Q: The target is a eukaryotic protein containing a prolyl 4-hydroxylase alpha subunit Fe(2+) 2OG dioxygenase domain.

Target sequence: MGPHLRGVVHAMQSPPFLAFLEALTGISPLIVDPTLFGAGLHQILRNGSLQIHADFNSHRQLRLERRVNVFLFLNHDWDDAWGGELELWNRPMTQCEARIAPVRNRLVVFSSTDYSYHGHADPLACPPHRSRRSIAMYYYTRDRPQWEM

Starting antibody Fv, numbered sequentially along each chain: VH: EVQLQESGPSLVKPSQTLSLTCSVTGDSVDSNRWSWIRKFPGNKLEYMGYINPNGNTVYHPSLKSRISITRDTSKNQYYLQLNSVTTEDTATYYCARYREYYWGQGTSVTVSS VL: DIVLTQSPATLSVTPGDSVSLSCRASQSISSFLHWYQQKSHESPRLLIKYAKKLESGIPSRFSGSGSGTDFTLSINSVETEDFGMYFCQQSYIDPFTFGGGTKLEIK

Co-folded model of the target and the binder:
């Protein structure tokens, strides 16, 4: 991971950024996993996809509950016809409620529950020299409200 | 080249179930999203629903109590079942692939006593 | 549901005229708007995808513009083969929806 991306990841762990997320989501106090398990730079190549799924939200080693997902998209001059939009689905998996193009500097924040279904189900149709790149960051609390269980 | 072909009855009686088949060549029914769309008399189009690569289905809310979209990967076909039809279900029915927008030729279905 | 309102309902023109067809969404759909042509007894034919991208094999006299809520299909110098129905369709939020259509007819 290059120095610029490392700087962005560091900033996304900073106290001002955590305060921003807490204000935005109403979830506090947010804790960053110092090991960045499952976090960091992600890349999906042409013809790749990510089936609609919900994340496993317990960090067993640190006994934390994942509450907030943040994706920062890095793709210059992304053509919407290439696909790769992030899909956010409702709890019963009957409708896609949002489709978000993975364009450069777009930040997506959503709560993470056992029913926070997301992905990009279609194979990417980008040129062979292009890819869908993002930074994924995960934020935790020690406890989860009972209504999210 | 991807091709889609609808088949099924052209006449269905009210209260019965409409069953249609889409035969797909040039692609796999489990590798993309596959849709059913209908065109009513008077040129109104309705996106009835689709099936995702993982088998999950999405239906138009007005149809969800009576529609089913399924597939058979061994035959490379997917299906529409519409229960309890009325004359308001009279339409031309199309199968189509999401993204790249391949359409079948359409099949005319009349619901009449 | 996202409602797509197409206007005008009917557009009467002489071959050689240039025309614009409107599609308005009830809420922002970003660029996830597609344009189809349908002639009598034919399946819909994709013209423009993602508001602006011309589908392969479609004549360059067709173009699309817009984003968000207001979208336009333009035809420079209408040809006799262009007469028929035109539909917009959104793929932003389920359920996907179509506009009511614009009939392009000879004057």
């Amino acid at each position: 991971m290059g120095p610029h991306l490392r700087g962005v990841v560091h900033a996304m762990q900073s106290p001002p950024f955590l305060a921003f997320l807490e204000a935005l989501t109403g979830i506090s106090p947010l804790i960053v996993d110092p090991t960045l398990f499952g976090a960091g730079l992600h890349q999906i190549l042409r013809n790749g996809s990510l089936q609609i799924h919900a994340d496993f939200n317990s960090h067993r080693q640190l006994r934390l509950e994942r509450r907030v997902n943040v994706f920062l998209f890095l793709n210059h001059d992304w053509d919407d016809a290439w696909g790769g939009e992030l899909e956010l689905w409702n709890r019963p998996m009957t409708q896609c409620e949002a489709r978000i193009a993975p364009v450069r500097n777009r930040l997506v924040v959503f709560s993470s529950t056992d029913y926070s279904y997301h992905g990009h189900a279609d194979p990417l149709a980008c040129p062979p020299h292009r890819s869908r790149r993002s930074i994924a960051m995960y934020y935790y609390t020690r406890d989860r409200p009972q209504w999210e269980m | 080249e991807v091709q889609l072909q609808e088949s099924g009855p052209s006449l269905v009686k009210p209260s019965q179930t409409l069953s249609l088949t889409c035969s797909v060549t040039g692609d796999s029914v489990d590798s993309n999203r596959w849709s059913w769309i209908r065109k009513f008399p008077g040129n109104k189009l309705e996106y009835m629903g689709y099936i995702n690569p993982n088998g999950n289905t999405v239906y138009h809310p007005s149809l969800k109590s009576r529609i089913s979209i399924t597939r058979d990967t061994s035959k490379n076909q997917y299906y529409l079942q519409l229960n309890s039809v009325t004359t308001e279900d009279t339409a031309t029915y199309y199968c189509a692939r999401y993204r790249e927008y391949y359409w079948g030729q359409g099949t005319s279905v009349t619901v009449s006593s | 549901d996202i409602v797509l309102t197409q206007s005008p309902a009917t557009l009467s023109v002489t071959p050689g005229d240039s025309v614009s067809l409107s599609c308005r969404a009830s809420q922002s759909i970003s660029s996830f708007l597609h344009w189809y042509q349908q002639k009598s007894h034919e399946s819909p034919r994709l013209l423009i995808k993602y508001a602006k991208k011309l589908e392969s094999g479609i004549p360059s006299r067709f173009s699309g513009s817009g984003s968000g809520t207001d979208f336009t299909l333009s035809i420079n110098s209408v040809e006799t083969e262009d007469f028929g129905m035109y539909f917009c369709q959104q793929s932003y939020i389920d359920p996907f929806t179509f506009g009511g259509g614009t009939k392009l007819e000879i004057k």

A: All structures and binding changes here come from computational prediction, with nothing measured.

Q: Does light D94->G hurt the antibody's binding?

A: Yes, predicted binding weakens. This CDR-L3 aspartate lies against target Q95 and C96, hydrogen-bonds to the C96 backbone and forms a salt bridge with target R99. The variant has no reliable pose, but glycine cannot supply that charge and may loosen the loop.

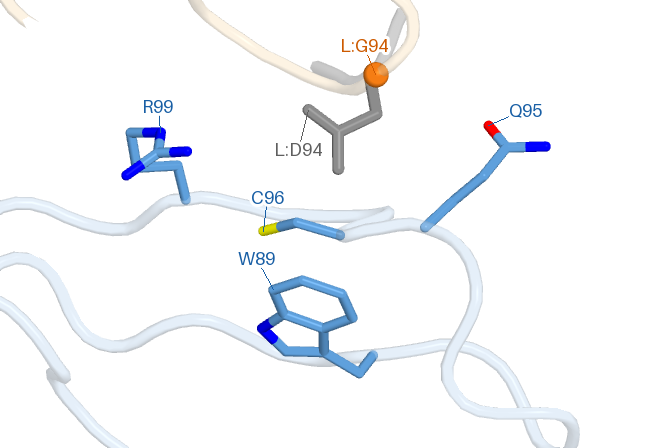
Light D94->G near target W89, Q95, C96 and R99, with the old side chain gray, the new one orange and target residues blue. Here and below, any dashes link polar atoms that lie close in one sampled model; some don't hold up in repeat predictions, and the text doesn't count them.

Q: Does light P95->R compromise recognition of the target?

A: Yes, predicted recognition suffers, and the complex cannot be placed with confidence. The proline only grazes target Q95, so contacts explain little. Its rigidity may hold CDR-L3 in shape for neighboring light D94.

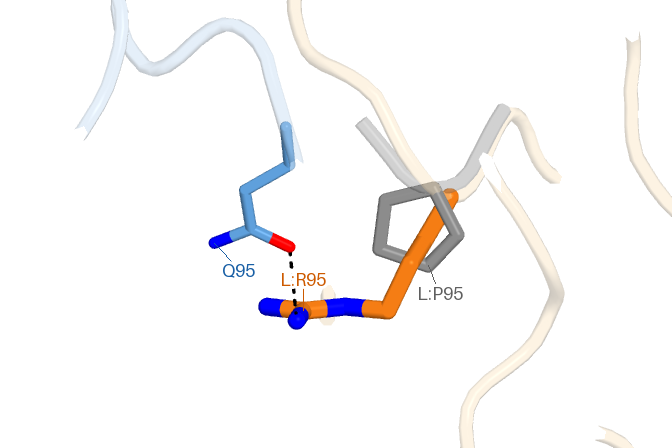
Light P95->R near target Q95.

Q: True or false: the heavy R99->I variant binds less tightly than the parent sequence.

A: True, it is predicted to bind far less tightly. This CDR-H3 arginine hydrogen-bonds to the backbone of target A81 and rests against target D122. No dependable pose emerges, but isoleucine lacks the reach, charge and hydrogen-bond donors that probably suit this acidic patch.

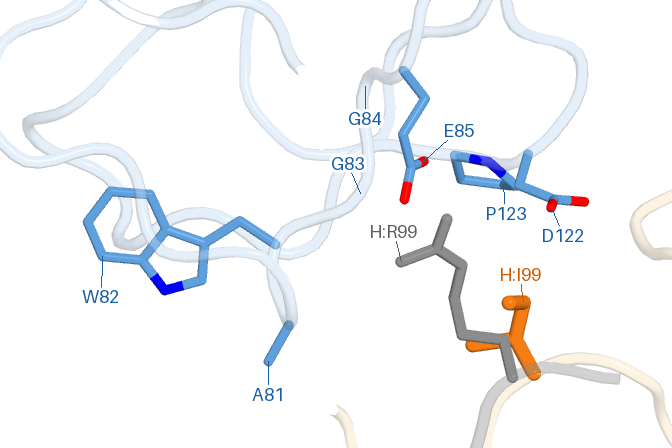
Heavy R99->I near target A81, E85 and D122.

Q: Does light I93->L compromise binding relative to the parent sequence?

A: No, the two are about level in the prediction. In CDR-L3, isoleucine brushes target C96, E97 and R99, while leucine settles against E97. The similar side chain brings no clear gain, so isoleucine stays.

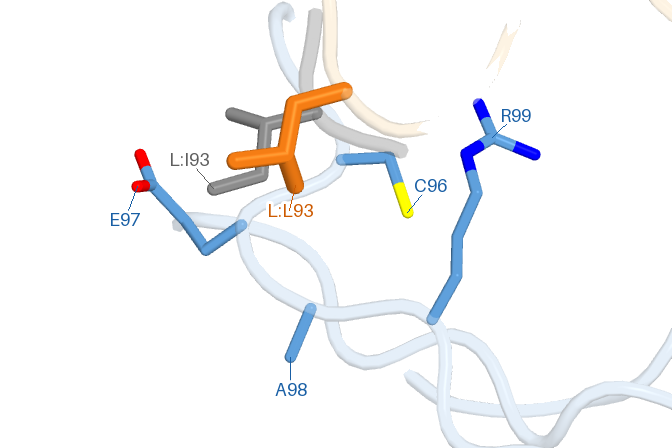
Light I93->L beside target C96, E97 and R99.

Q: Does light Y92->Q hurt binding?

A: No, it is predicted to help. The CDR-L3 tyrosine leans on target R99 and hydrogen-bonds to it through its own backbone. Glutamine gives up the packing, keeps that bond and adds one to the backbone of target R99. Its amide seems a better match for this exposed strand backbone, and the change joins the parent sequence.

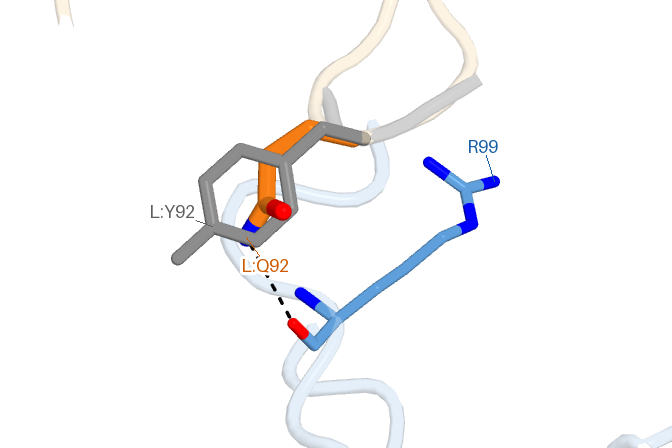
Light Y92->Q beside target R99.

Q: With light Q92 in place, does light D94->G compromise recognition?

A: Yes, predicted recognition falls sharply, leaving no trustworthy pose. The nearby glutamine apparently cannot make up for the aspartate's hold on target C96 and R99.

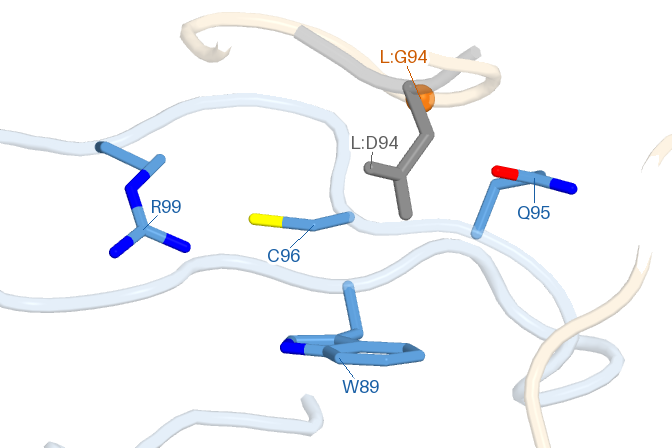
Light D94->G near target Q95, C96 and R99.

Q: True or false: the heavy Y59->F design binds less tightly than the parent sequence.

A: False; predicted binding is roughly equal. This CDR-H2 tyrosine skims target T94 and Q95, and phenylalanine skims only Q95. The hydroxyl seems to contribute little.

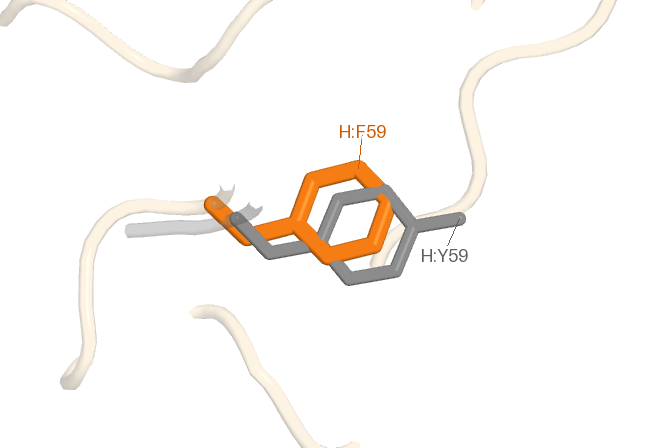
Heavy Y59->F, with no target residue close enough to be drawn.

Q: Does heavy Y59->S compromise binding relative to the parent sequence?

A: No, it is expected to match it. Serine retains just a faint contact with target T94, so even the ring appears dispensable at this edge of the interface. With neither replacement ahead, tyrosine remains.

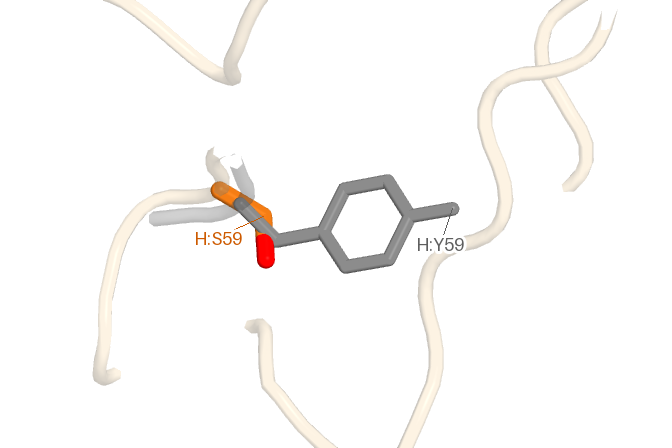
Heavy Y59->S, with no target residue near enough to show.

Q: Does light S91->R hurt binding?

A: No, modelled binding improves, and the arginine is carried forward. Both residues at this CDR-L3 position hardly reach target R99, so direct contact does not explain it. Elsewhere, light F32 gains packing with target A101, and light Q92 gains packing and a backbone-to-backbone hydrogen bond with target R99, while heavy Y98 comes away from target D122. The benefit may come from resettling the surrounding loops.

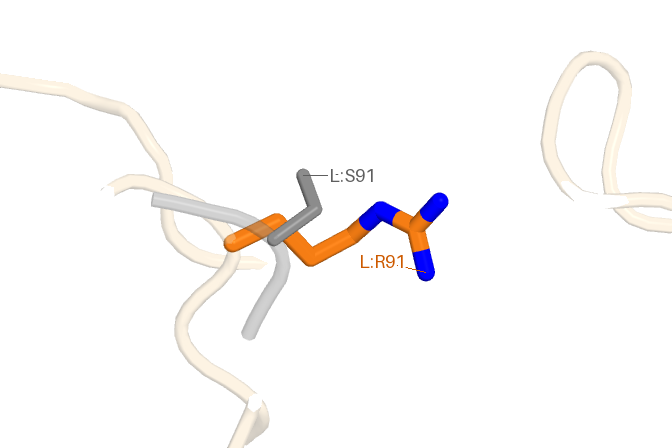
Light S91->R, with no target residue within drawing range.

Q: Now that light R91 is present, does light D94->G compromise recognition?

A: Yes, predicted recognition is much poorer, and the pose is again uncertain. The aspartate's contacts with target Q95, C96 and R99 persist in this parent sequence, which seems still to depend on them.

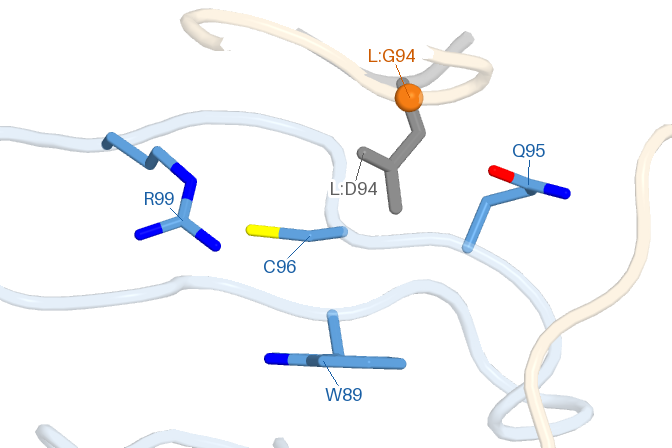
Light D94->G beside target W89, Q95, C96 and R99.

Q: True or false: the heavy R33->T variant binds less tightly than the parent sequence.

A: True, predicted binding is much weaker. This CDR-H1 arginine forms salt bridges with target E87 and D122, whereas threonine manages only a hydrogen bond to D122. Heavy N56, V58 and Y98 also lose contacts with target M93, T94 and R99, respectively, although heavy R99 gains a bond to the target P123 backbone. Pairing with the acids evidently outweighs any repulsion between heavy R33 and nearby target R99.

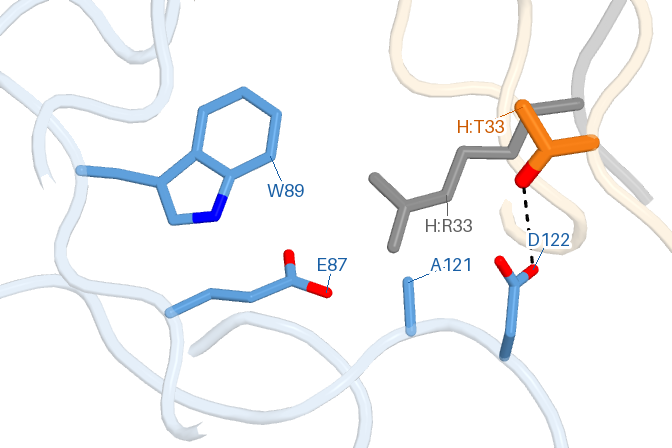
Heavy R33->T near target E87, W89 and D122.

Q: Does light I93->T compromise binding relative to the parent sequence?

A: No, the computed result is about the same. Isoleucine now lies against target E97, and threonine keeps that contact while adding a hydrogen bond to the E97 backbone. The bond may only repay the cost of displacing water, and the change is not kept.

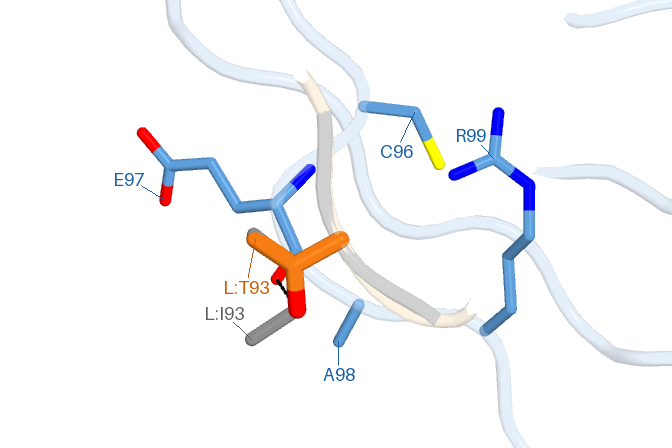
Light I93->T beside target C96, E97 and R99.

Q: Does light I93->Q hurt binding?

A: No, predicted binding is essentially unchanged. Glutamine also sits against target E97 and bonds to its backbone, but light Q92 loses its packing and a hydrogen bond with target R99. The position appears to tolerate both polar and hydrophobic residues, and isoleucine stays.

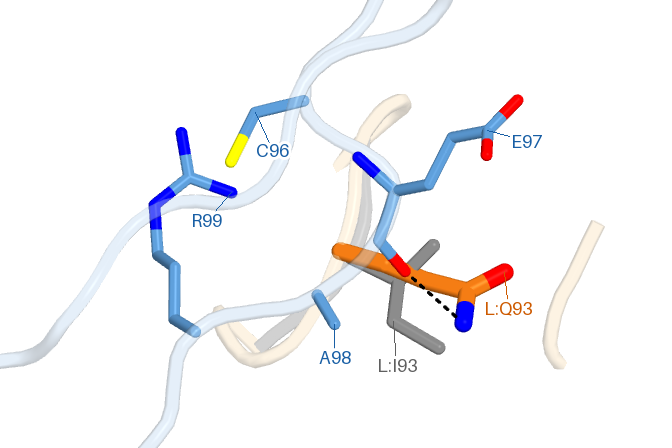
Light I93->Q beside target C96, E97 and R99.

Q: Does light F32->Y compromise recognition of the target?

A: Yes, recognition is predicted to decline. The CDR-L1 phenylalanine nestles against target E85, R99 and A101. Tyrosine hydrogen-bonds to E85 but keeps only the E85 packing. Light Q92 loses its packing and backbone-to-backbone bond with target R99, and light I93 leaves target E97. The hydroxyl probably shifts a closely fitted ring, costing more than its bond returns.

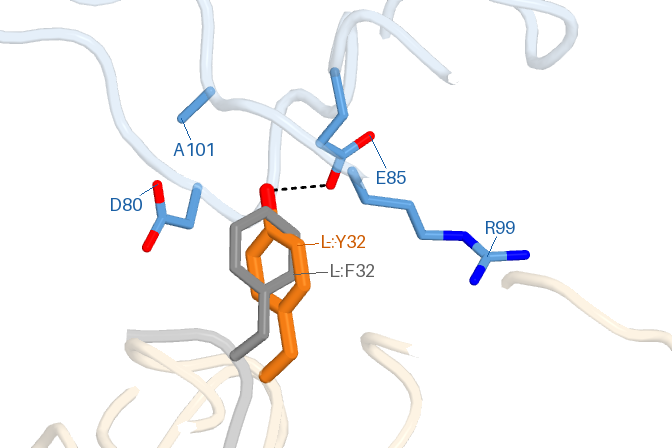
Light F32->Y among target D80, E85, R99 and A101.

Q: True or false: the heavy N52->M design binds less tightly than the parent sequence.

A: False; it is predicted to bind more tightly and becomes the parent sequence. The CDR-H2 asparagine scarcely meets target W89, while methionine lies against it. A longer, flexible, nonpolar side chain likely covers the tryptophan better than a short amide can.

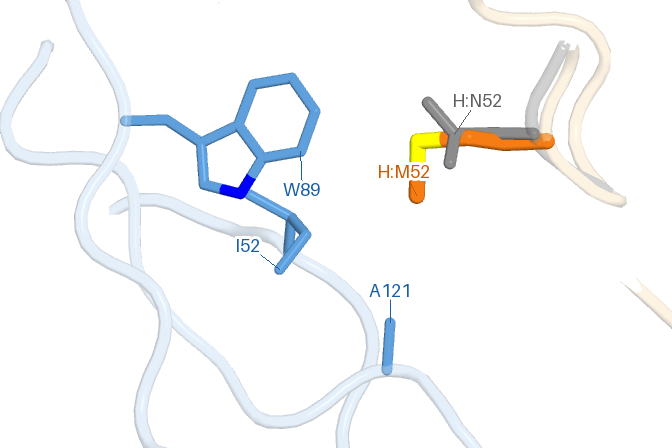
Heavy N52->M near target I52, W89 and A121.

Q: Does light K53->R compromise binding relative to the parent sequence?

A: No, they come out about even in the prediction. Either residue at this CDR-L2 position forms a salt bridge with target D79. Arginine adds packing there, while heavy R99 loses its packing against target D122. Either positive side chain seems adequate, and lysine is retained.

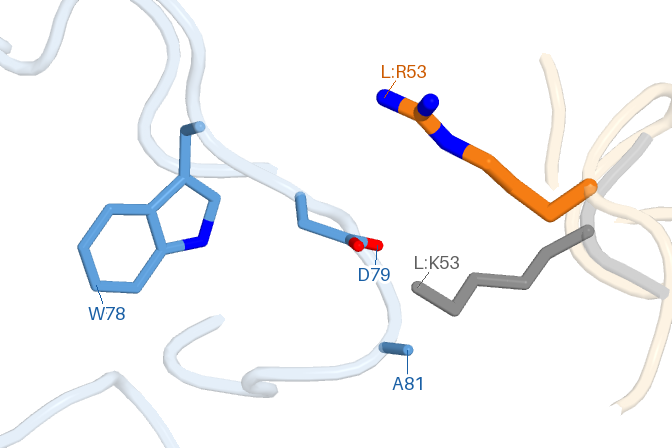
Light K53->R near target W78, D79 and A81.

Q: Does light D94->I hurt binding?

A: Yes, predicted binding drops steeply, with no convincing pose. Isoleucine offers bulk but cannot reproduce the salt bridge to target R99 or the side-chain bond to the target C96 backbone. Since glycine also fares badly, the missing carboxylate is the likeliest shared cause.

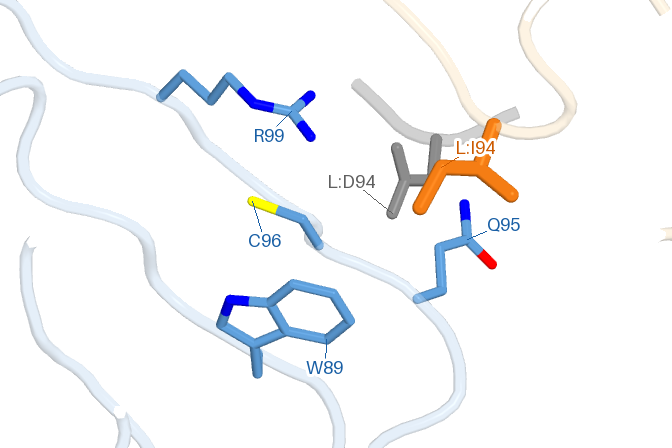
Light D94->I near target W89, Q95, C96 and R99.

Q: Which design comes out best overall?

A: The one combining light Y92->Q, light S91->R and heavy N52->M. It is predicted to bind far better than the starting antibody, with a confidently modelled interface.

Its sequence: VH: EVQLQESGPSLVKPSQTLSLTCSVTGDSVDSNRWSWIRKFPGNKLEYMGYIMPNGNTVYHPSLKSRISITRDTSKNQYYLQLNSVTTEDTATYYCARYREYYWGQGTSVTVSS VL: DIVLTQSPATLSVTPGDSVSLSCRASQSISSFLHWYQQKSHESPRLLIKYAKKLESGIPSRFSGSGSGTDFTLSINSVETEDFGMYFCQQRQIDPFTFGGGTKLEIK

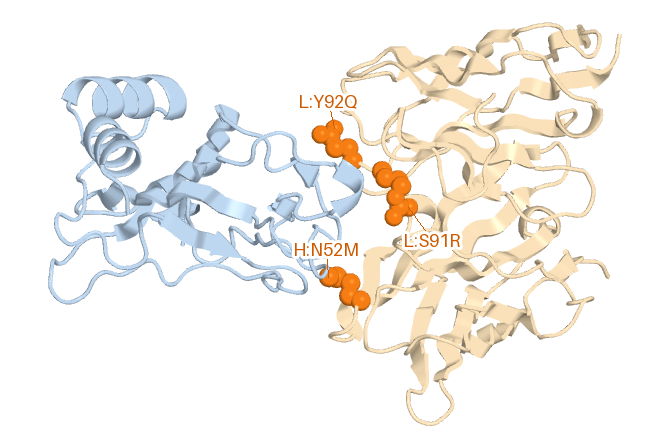
The whole final complex, with the target pale blue, the antibody pale orange and side chains that differ from the start as orange spheres.

Q: What does this target want from a binder?

A: The predictions favor matched charges: aspartate at light 94 for target R99, arginine at heavy 33 for target E87 and D122, and arginine at heavy 99, which pairs with target E85 and D122 in the final design. Lysine or arginine serves at light 53, opposite target D79.

Around these, they favor glutamine at light 92 to bond with the target R99 backbone, phenylalanine at light 32 against target E85, R99 and A101, and methionine at heavy 52 against target W89. Arginine at light 91 and proline at light 95 seem to help indirectly, by shaping loops. Light 93 and heavy 59 accept every replacement tried, without gain.

They disfavor removing the charge at light 94, heavy 33 or heavy 99, swapping the light 95 proline for arginine, and adding a hydroxyl at light 32, where a new hydrogen bond comes at the expense of the surrounding fit.